Scientist: The target is a Streptomyces anti-sigma factor antagonist: MSGALRVHIVEERGRLAVVAAAGDLDMSTAGDFHNAATGLIAEHPDLVVDLAGVEFCDSSGFNALLRVQRRVHEAGGRFALAAAPEPVARLLTLAGGGDDLFALYRGWEQGAEALSR

The starting binder is a nanobody: QVQLVETGGGLVQAGGSLRLSCAASGSTSGIYVVGWFRQAPGKEREFVATIFVDIGLTYYADSVKGRFTISRDNGKNMVYLQMHSLKPEDTAIYYCAALVSSGGGRPTQYLYWGQGTQVTVSS

Folding the sequences together gives this model.
Amino acid sequence: MSGALRVHIVEERGRLAVVAAAGDLDMSTAGDFHNAATGLIAEHPDLVVDLAGVEFCDSSGFNALLRVQRRVHEAGGRFALAAAPEPVARLLTLAGGGDDLFALYRGWEQGAEALSR
Amino acid sequence: QVQLVETGGGLVQAGGSLRLSCAASGSTSGIYVVGWFRQAPGKEREFVATIFVDIGLTYYADSVKGRFTISRDNGKNMVYLQMHSLKPEDTAIYYCAALVSSGGGRPTQYLYWGQGTQVTVSS
């Protein structure tokens, strides 16, 4: 049995892209997620990841989020997570509330607005 | 099911050191995040430190940075909190917590807490 992850573009405009992830963000899917997200940076250095559909996230998946953020920051962009569901929220709780790690928003629209300023 | 037991608490003078241990038992192969929290009388539980055990990523509350170190014993289901330069305001019950992935086709996540160990720092 394998976990599956679907990634699709929700919004593209100017410097901004919003992508949504759904399914399992884990060792078997982290590479595909990383490639999909970082593939947008050349045209859209500001990135929001909508996590509402993520059903499972392990340390590999969480690390993939950190690695994408690093790539975005290296490109001079800004990075945000939106709609972090319970599997991701539990990790953020144990890591001290998550505010030190990521910019967090309730929904992708709020994240997109913030990064467009 | 995972059970967590904290040990190593006690009475220590200000400026002293203690090492807390969090021992995990049961179905422990799915543990991937362990954190330490503390609760002083009349206060809310607060974050102290965490480790992502597979990748070694660590985080600390500002109040303990430079004084506390979280670590893992690779050969055992043990996570440690090494505390140095202890202050009276570090007095609290210290709890470990673990996030565990349970197996099967579509894995789920569970959060477990220990019973706590008392740390008392006298001036």

With both chains numbered sequentially, how does it sit?

Colleague: All structures and binding outcomes here are computed, not measured. Binder V33, F37, F47, T50, L99 and L111 surround the target's helical L94. CDR2 reaches target S59, F62, L91, A95 and L101, while CDR3 lies along the loop carrying target F56.

Scientist: Does F52T make the binder stick better?

Colleague: No, predicted binding is far worse. The CDR2 phenylalanine rests against target F62, L91 and A95, while the mutant cannot be placed reliably. Threonine is probably too small and polar to cover that patch.

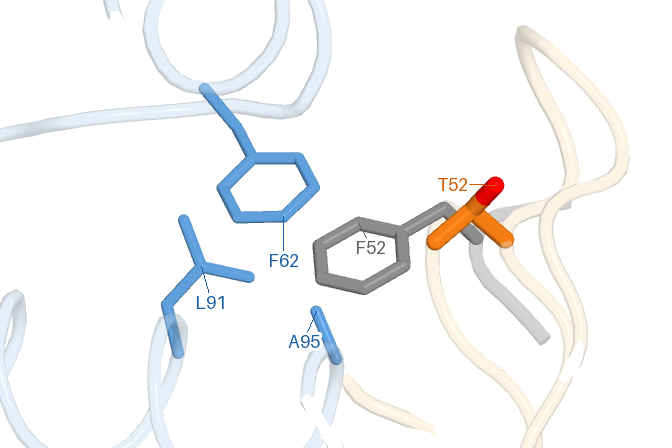
F52T by target F62, L91 and A95, with old side chains gray, new ones orange and target residues blue. The close-ups each come from a single predicted structure, whose polar contacts are dashed; the description keeps to bonds found in a majority of the models.

Scientist: Is binding enhanced by I31N with Y59N?

Colleague: Yes, enhanced in the prediction, making this the incumbent. In CDR1, N31 grazes target D58, where isoleucine had no lasting contact. In CDR2, position 59 trades contact with target L101 for a hydrogen bond to the target's A95 backbone. This mutant alone cannot apportion the credit.

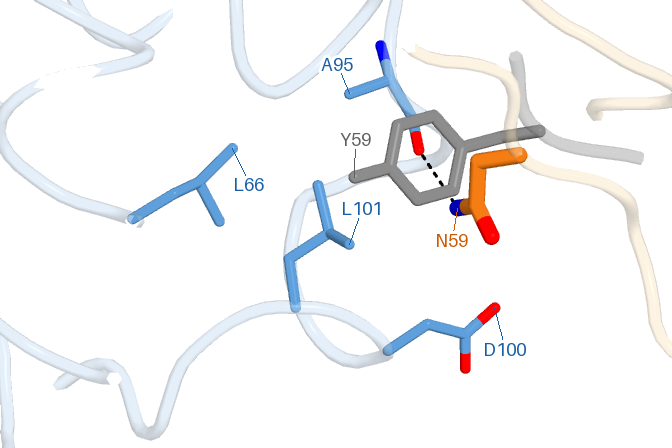
Y59N near target L66, A95, D100 and L101.

Scientist: Does A97W make the association less stable?

Colleague: Yes, far less stable, as modelled. This alanine at the base of CDR3 only brushes target L94, and tryptophan leaves the binding mode uncertain. There is probably no room for its rings.

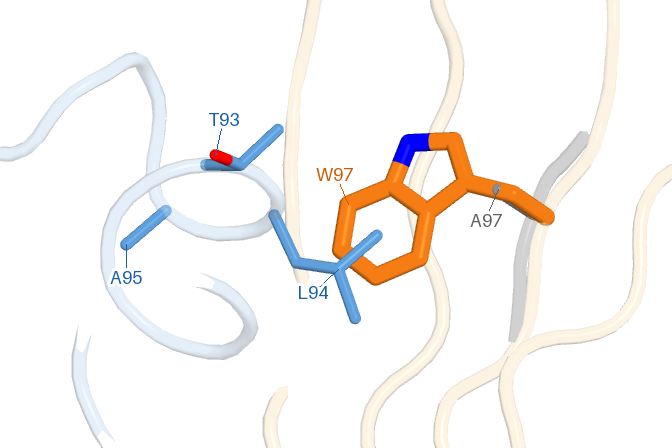
A97W overlaid on the earlier pose, near target T93, L94 and A95.

Scientist: Does binding rise after T50D?

Colleague: No, it is predicted to fall steeply, with no dependable complex. This CDR2 threonine touches target L94 and A95 and hydrogen-bonds to the L94 backbone. Burying a charged aspartate there is likely costly.

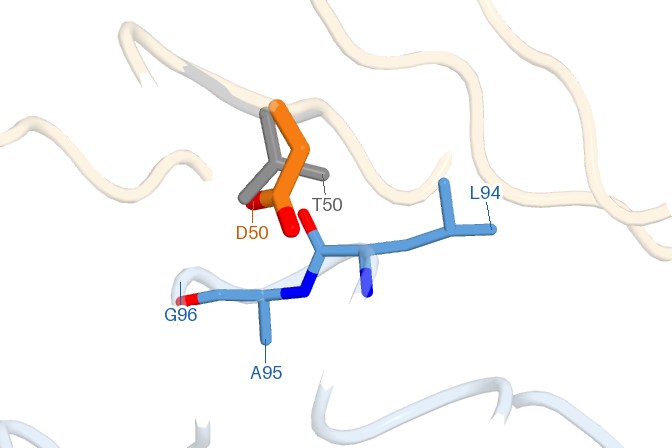
T50D overlaid on the earlier pose, near target L94, A95 and G96.

Scientist: How does L99S affect the thermodynamic favourability of binding?

Colleague: It drops sharply in the prediction. The CDR3 leucine nestles against target R90, L91 and L94, whereas serine yields no convincing arrangement, presumably because it leaves that nonpolar surface uncovered.

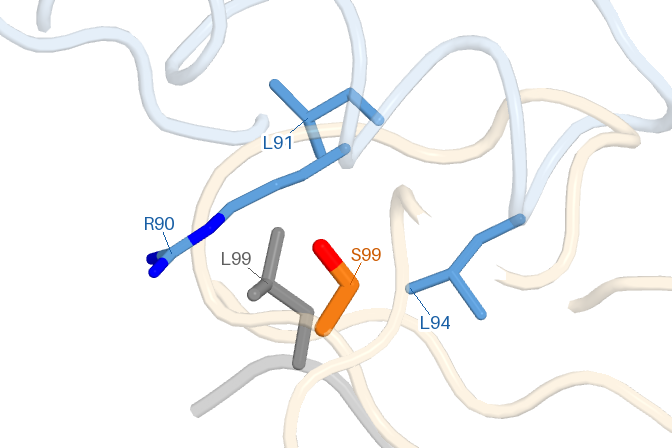
L99S overlaid on the earlier pose, near target R90, L91 and L94.

Scientist: Does D54V strengthen binding?

Colleague: No, expected binding gets much weaker, and the docking becomes unreliable. The CDR2 aspartate hydrogen-bonds to target S59. Valine's side chain cannot, which suggests this spot needs a polar partner.

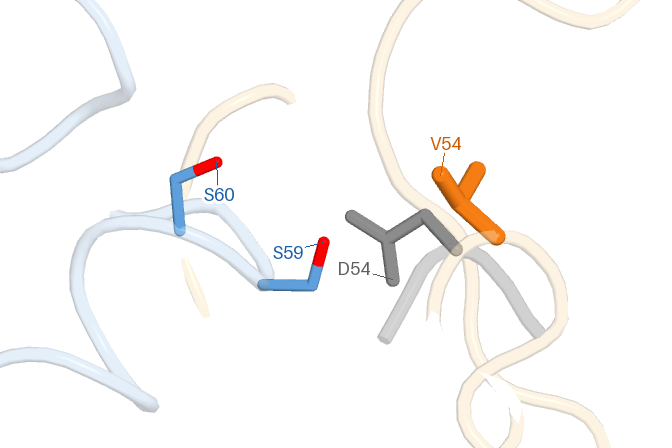
D54V overlaid on the earlier pose, near target S59 and S60.

Scientist: Do N31F and L99R together make it stick better?

Colleague: No, predicted binding is worse, and the nanobody sits differently. Position 31 goes from grazing target D58 to a backbone hydrogen bond with the target's R106. Arginine 99 keeps none of leucine's contacts. Its charge may suit that patch poorly, but neither mutation is isolated.

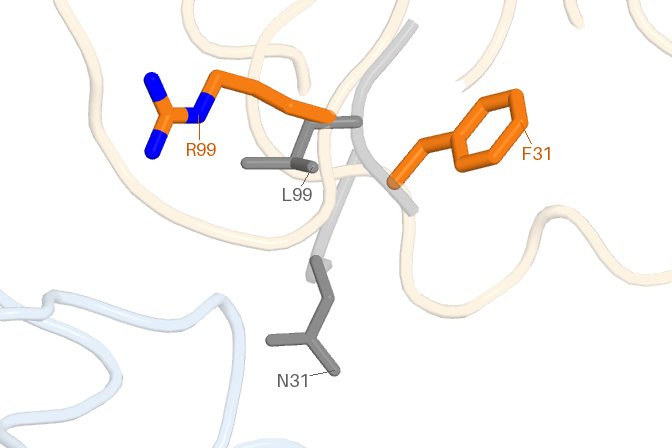
L99R and N31F, with the old binder overlaid on the new pose and no target residue near enough to draw.

Scientist: Is binding enhanced by S101W?

Colleague: Yes, the prediction improves, and this becomes the incumbent. The CDR3 serine only skims target F56. Tryptophan spreads over target F56, C57, D58 and L91 and hydrogen-bonds to the C57 backbone, apparently filling unused space. Binder Q109 also shifts from target F56 to P87.

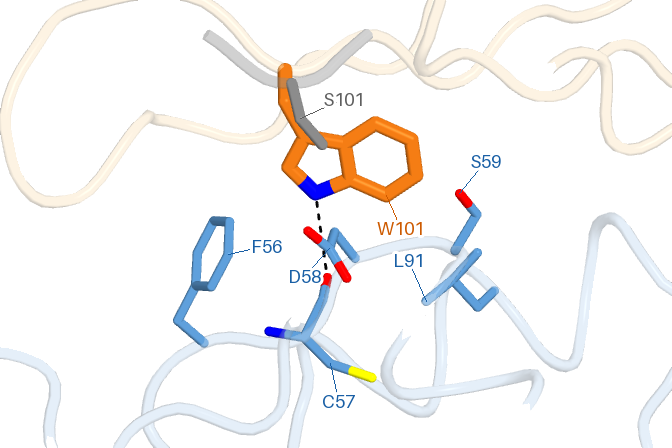
S101W among target F56, C57, D58, S59 and L91.

Scientist: Does W101K make the association less stable?

Colleague: No, modelled stability is about the same. Lysine gives up the ring's contacts but forms a salt bridge with target D58, which may compensate. The incumbent keeps tryptophan.

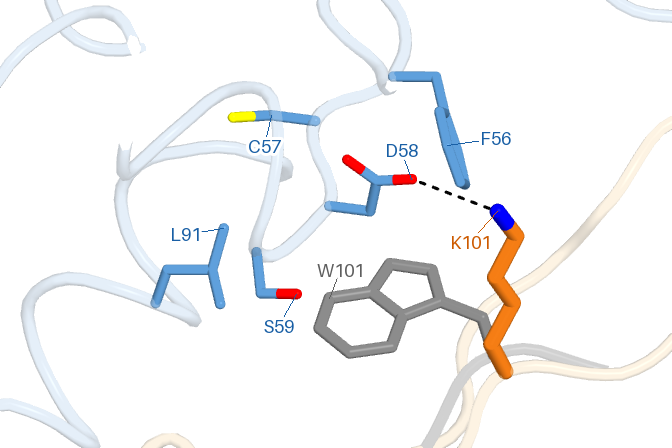
W101K among target F56, C57, D58, S59 and L91.

Scientist: Does binding rise after R106K?

Colleague: No, it stays flat in the prediction, so arginine remains. Lysine at this CDR3 position retains the salt bridge to target D24 and contact with F56. It loses the bridge to target E55, which seems dispensable.

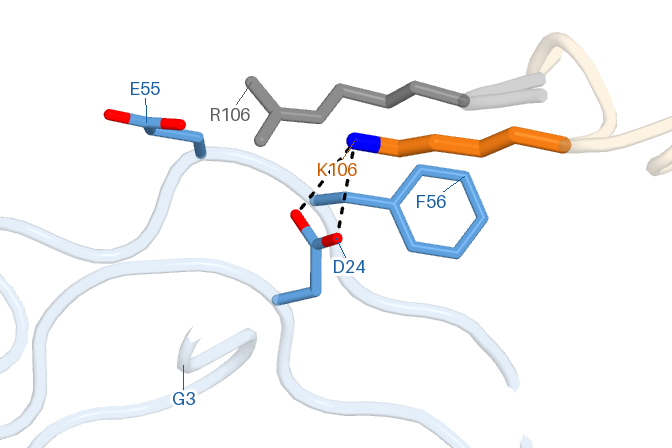
R106K near target D24, E55 and F56.

Scientist: How does the reversion N59Y affect the favourability of binding?

Colleague: It goes down, as computed. Tyrosine touches target L66 and L101 but forfeits the hydrogen bond to the target's A95 backbone. That suggests asparagine contributed to the earlier double mutant's gain, and it stays.

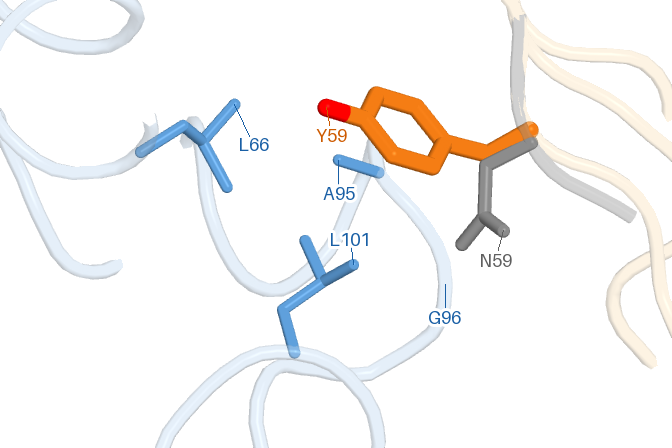
N59Y near target L66, A95, G96 and L101.

Scientist: Do F52W and L99G strengthen binding?

Colleague: No, predicted binding gets far weaker, with no trustworthy placement. In the incumbent, F52 meets target S59, F62, L91 and A95, and L99 meets target R90 and L91. Tryptophan may crowd and glycine may leave a hole; either could be responsible.

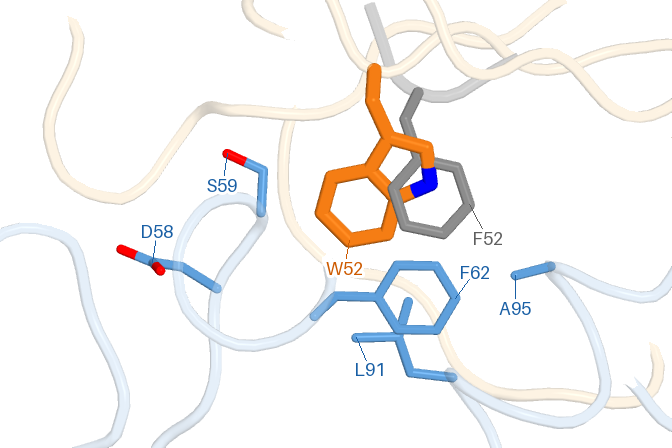
F52W near target S59, F62, L91 and A95.

Scientist: Does V33L with P107A make it stick better?

Colleague: No, modelled binding is worse. In CDR1, leucine adds target A95 to valine's L94 contact, while in CDR3, alanine loses proline's hold on target F56. Binder T50's hydrogen bond also slips from the target's L94 backbone to A95. The effects cannot be separated.

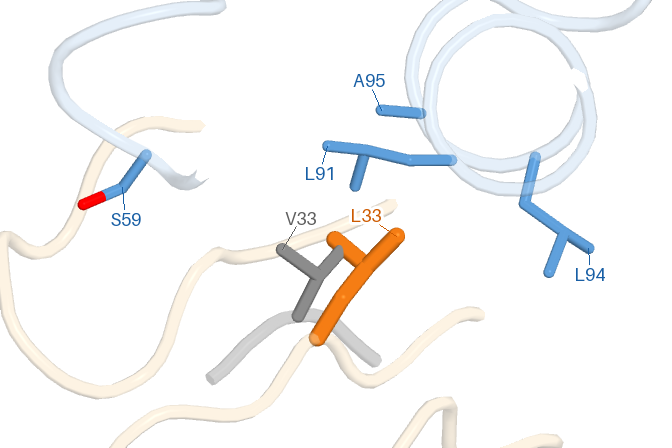
V33L near target S59, L91, L94 and A95.

Scientist: Is binding enhanced by L99F?

Colleague: No, it is predicted to be greatly diminished. Leucine's fit against target R90 and L91 gives way to an uncertain complex. Since serine also fares badly, size and shape seem to matter alongside hydrophobicity.

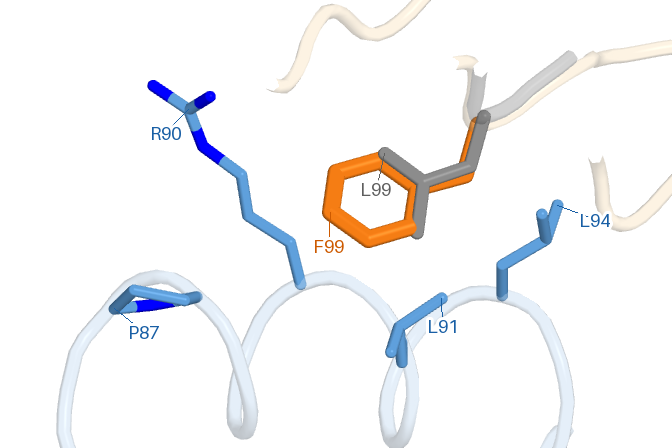
L99F near target P87, R90, L91 and L94.

Scientist: Does L57F make the association less stable?

Colleague: No, it becomes more stable in the model, giving a new incumbent. The CDR2 leucine reaches only target L66, whereas phenylalanine spans target F62, L66 and L101, likely burying more nonpolar surface. The gain comes despite binder R106 losing target D24 and F56.

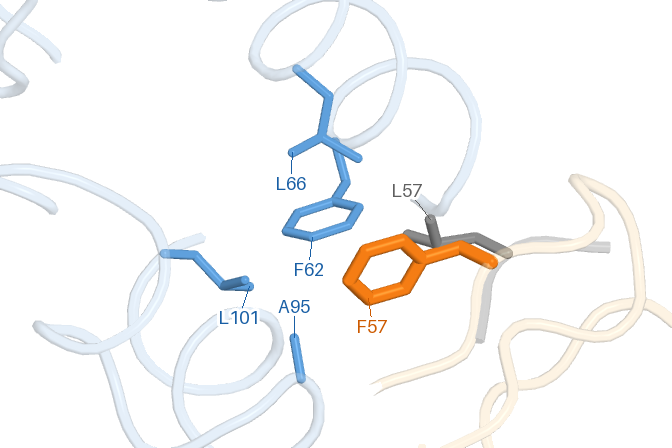
L57F near target F62, L66, A95 and L101.

Scientist: Does binding rise after T28I with L111E?

Colleague: No, expected binding falls. Position 28 in CDR1 has no persistent contact either way. In CDR3, glutamate loses leucine's contact with target L94; the nanobody shifts, and its T50 hydrogen bond disappears. Charge beside L94 is the likelier cause, though not isolated.

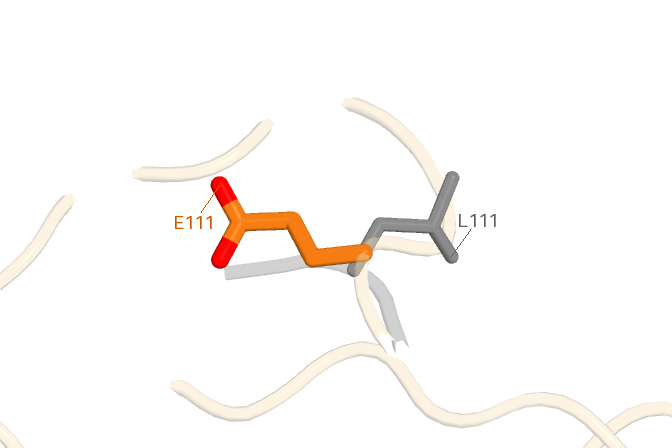
L111E, with the old binder overlaid on the new pose and no target residue near enough to draw.

Scientist: How do L99M and T108M affect the favourability of binding?

Colleague: It goes down in the prediction. Methionine 99 still meets target R90 and L91, and position 108 in CDR3 loses only a glancing touch on target F56. The contacts do not explain the decline.

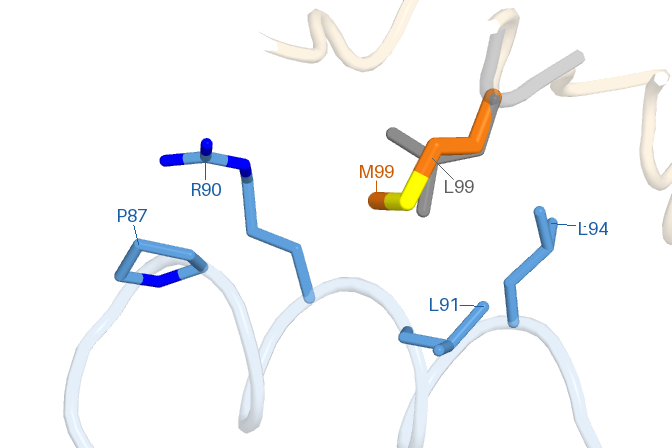
L99M near target P87, R90, L91 and L94.

Scientist: Does G35Q strengthen binding?

Colleague: No, computed binding gets much weaker. This CDR1 glycine just skirts target L94. Glutamine hydrogen-bonds to that residue's backbone, but the nanobody moves: its F37, F47 and L99 lose target T93, A95 and R90, respectively. The added bulk probably displaces them.

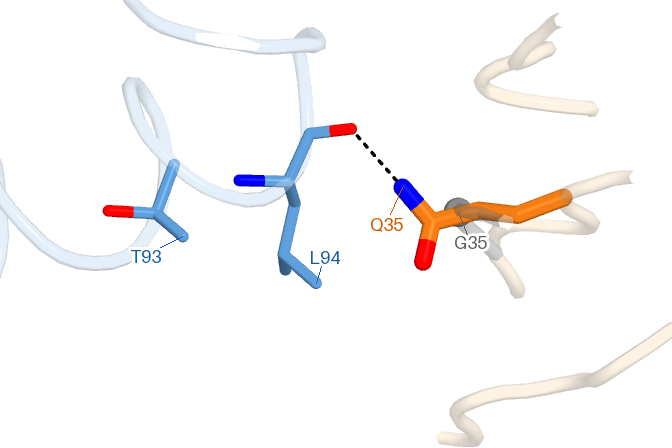
G35Q near target T93 and L94.

Scientist: Does F57W make it stick better?

Colleague: No, predicted binding stays roughly level. Tryptophan keeps target F62, L66 and L101 and adds A95, so either ring seems adequate. The incumbent retains phenylalanine.

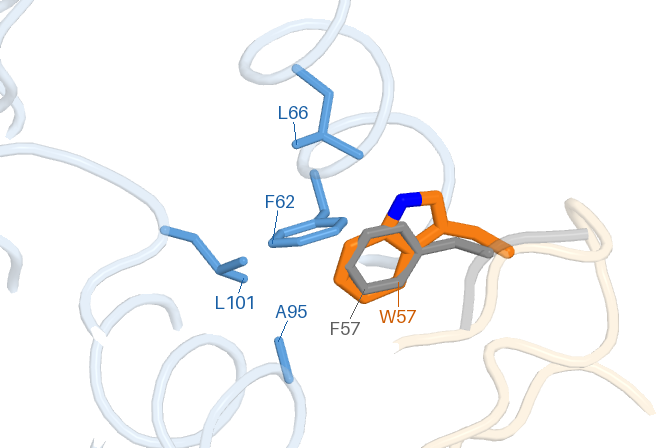
F57W near target F62, L66, A95 and L101.

Scientist: Which design is best overall?

Colleague: The incumbent carrying I31N, L57F, Y59N and S101W has far better predicted binding than the start, with a confidently modelled interface: QVQLVETGGGLVQAGGSLRLSCAASGSTSGNYVVGWFRQAPGKEREFVATIFVDIGFTNYADSVKGRFTISRDNGKNMVYLQMHSLKPEDTAIYYCAALVWSGGGRPTQYLYWGQGTQVTVSS

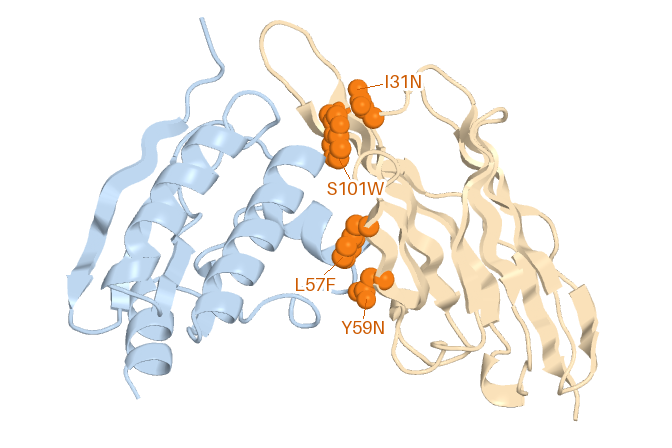
The final complex, with the target pale blue, the binder pale orange and mutated side chains as orange spheres.

Scientist: What does this target want from a binder?

Colleague: The predictions favor a snug, largely nonpolar cradle around target L91, L94 and A95, built from binder V33, F37, F47, T50, F52, L99 and L111. Leucine is preferred at 99 and phenylalanine at 52, with G35 and A97 kept small.

They also favor an aromatic at binder 57 over target F62, L66 and L101, and a long side chain at binder 101, either tryptophan over target F56 or lysine pairing with target D58. Binder T50 and N59 supply hydrogen bonds to the target's backbone, and binder D54 to target S59.

Avoid charge or extra bulk in the cradle, shrinking binder F52 or L99, and removing the polar group at binder 54.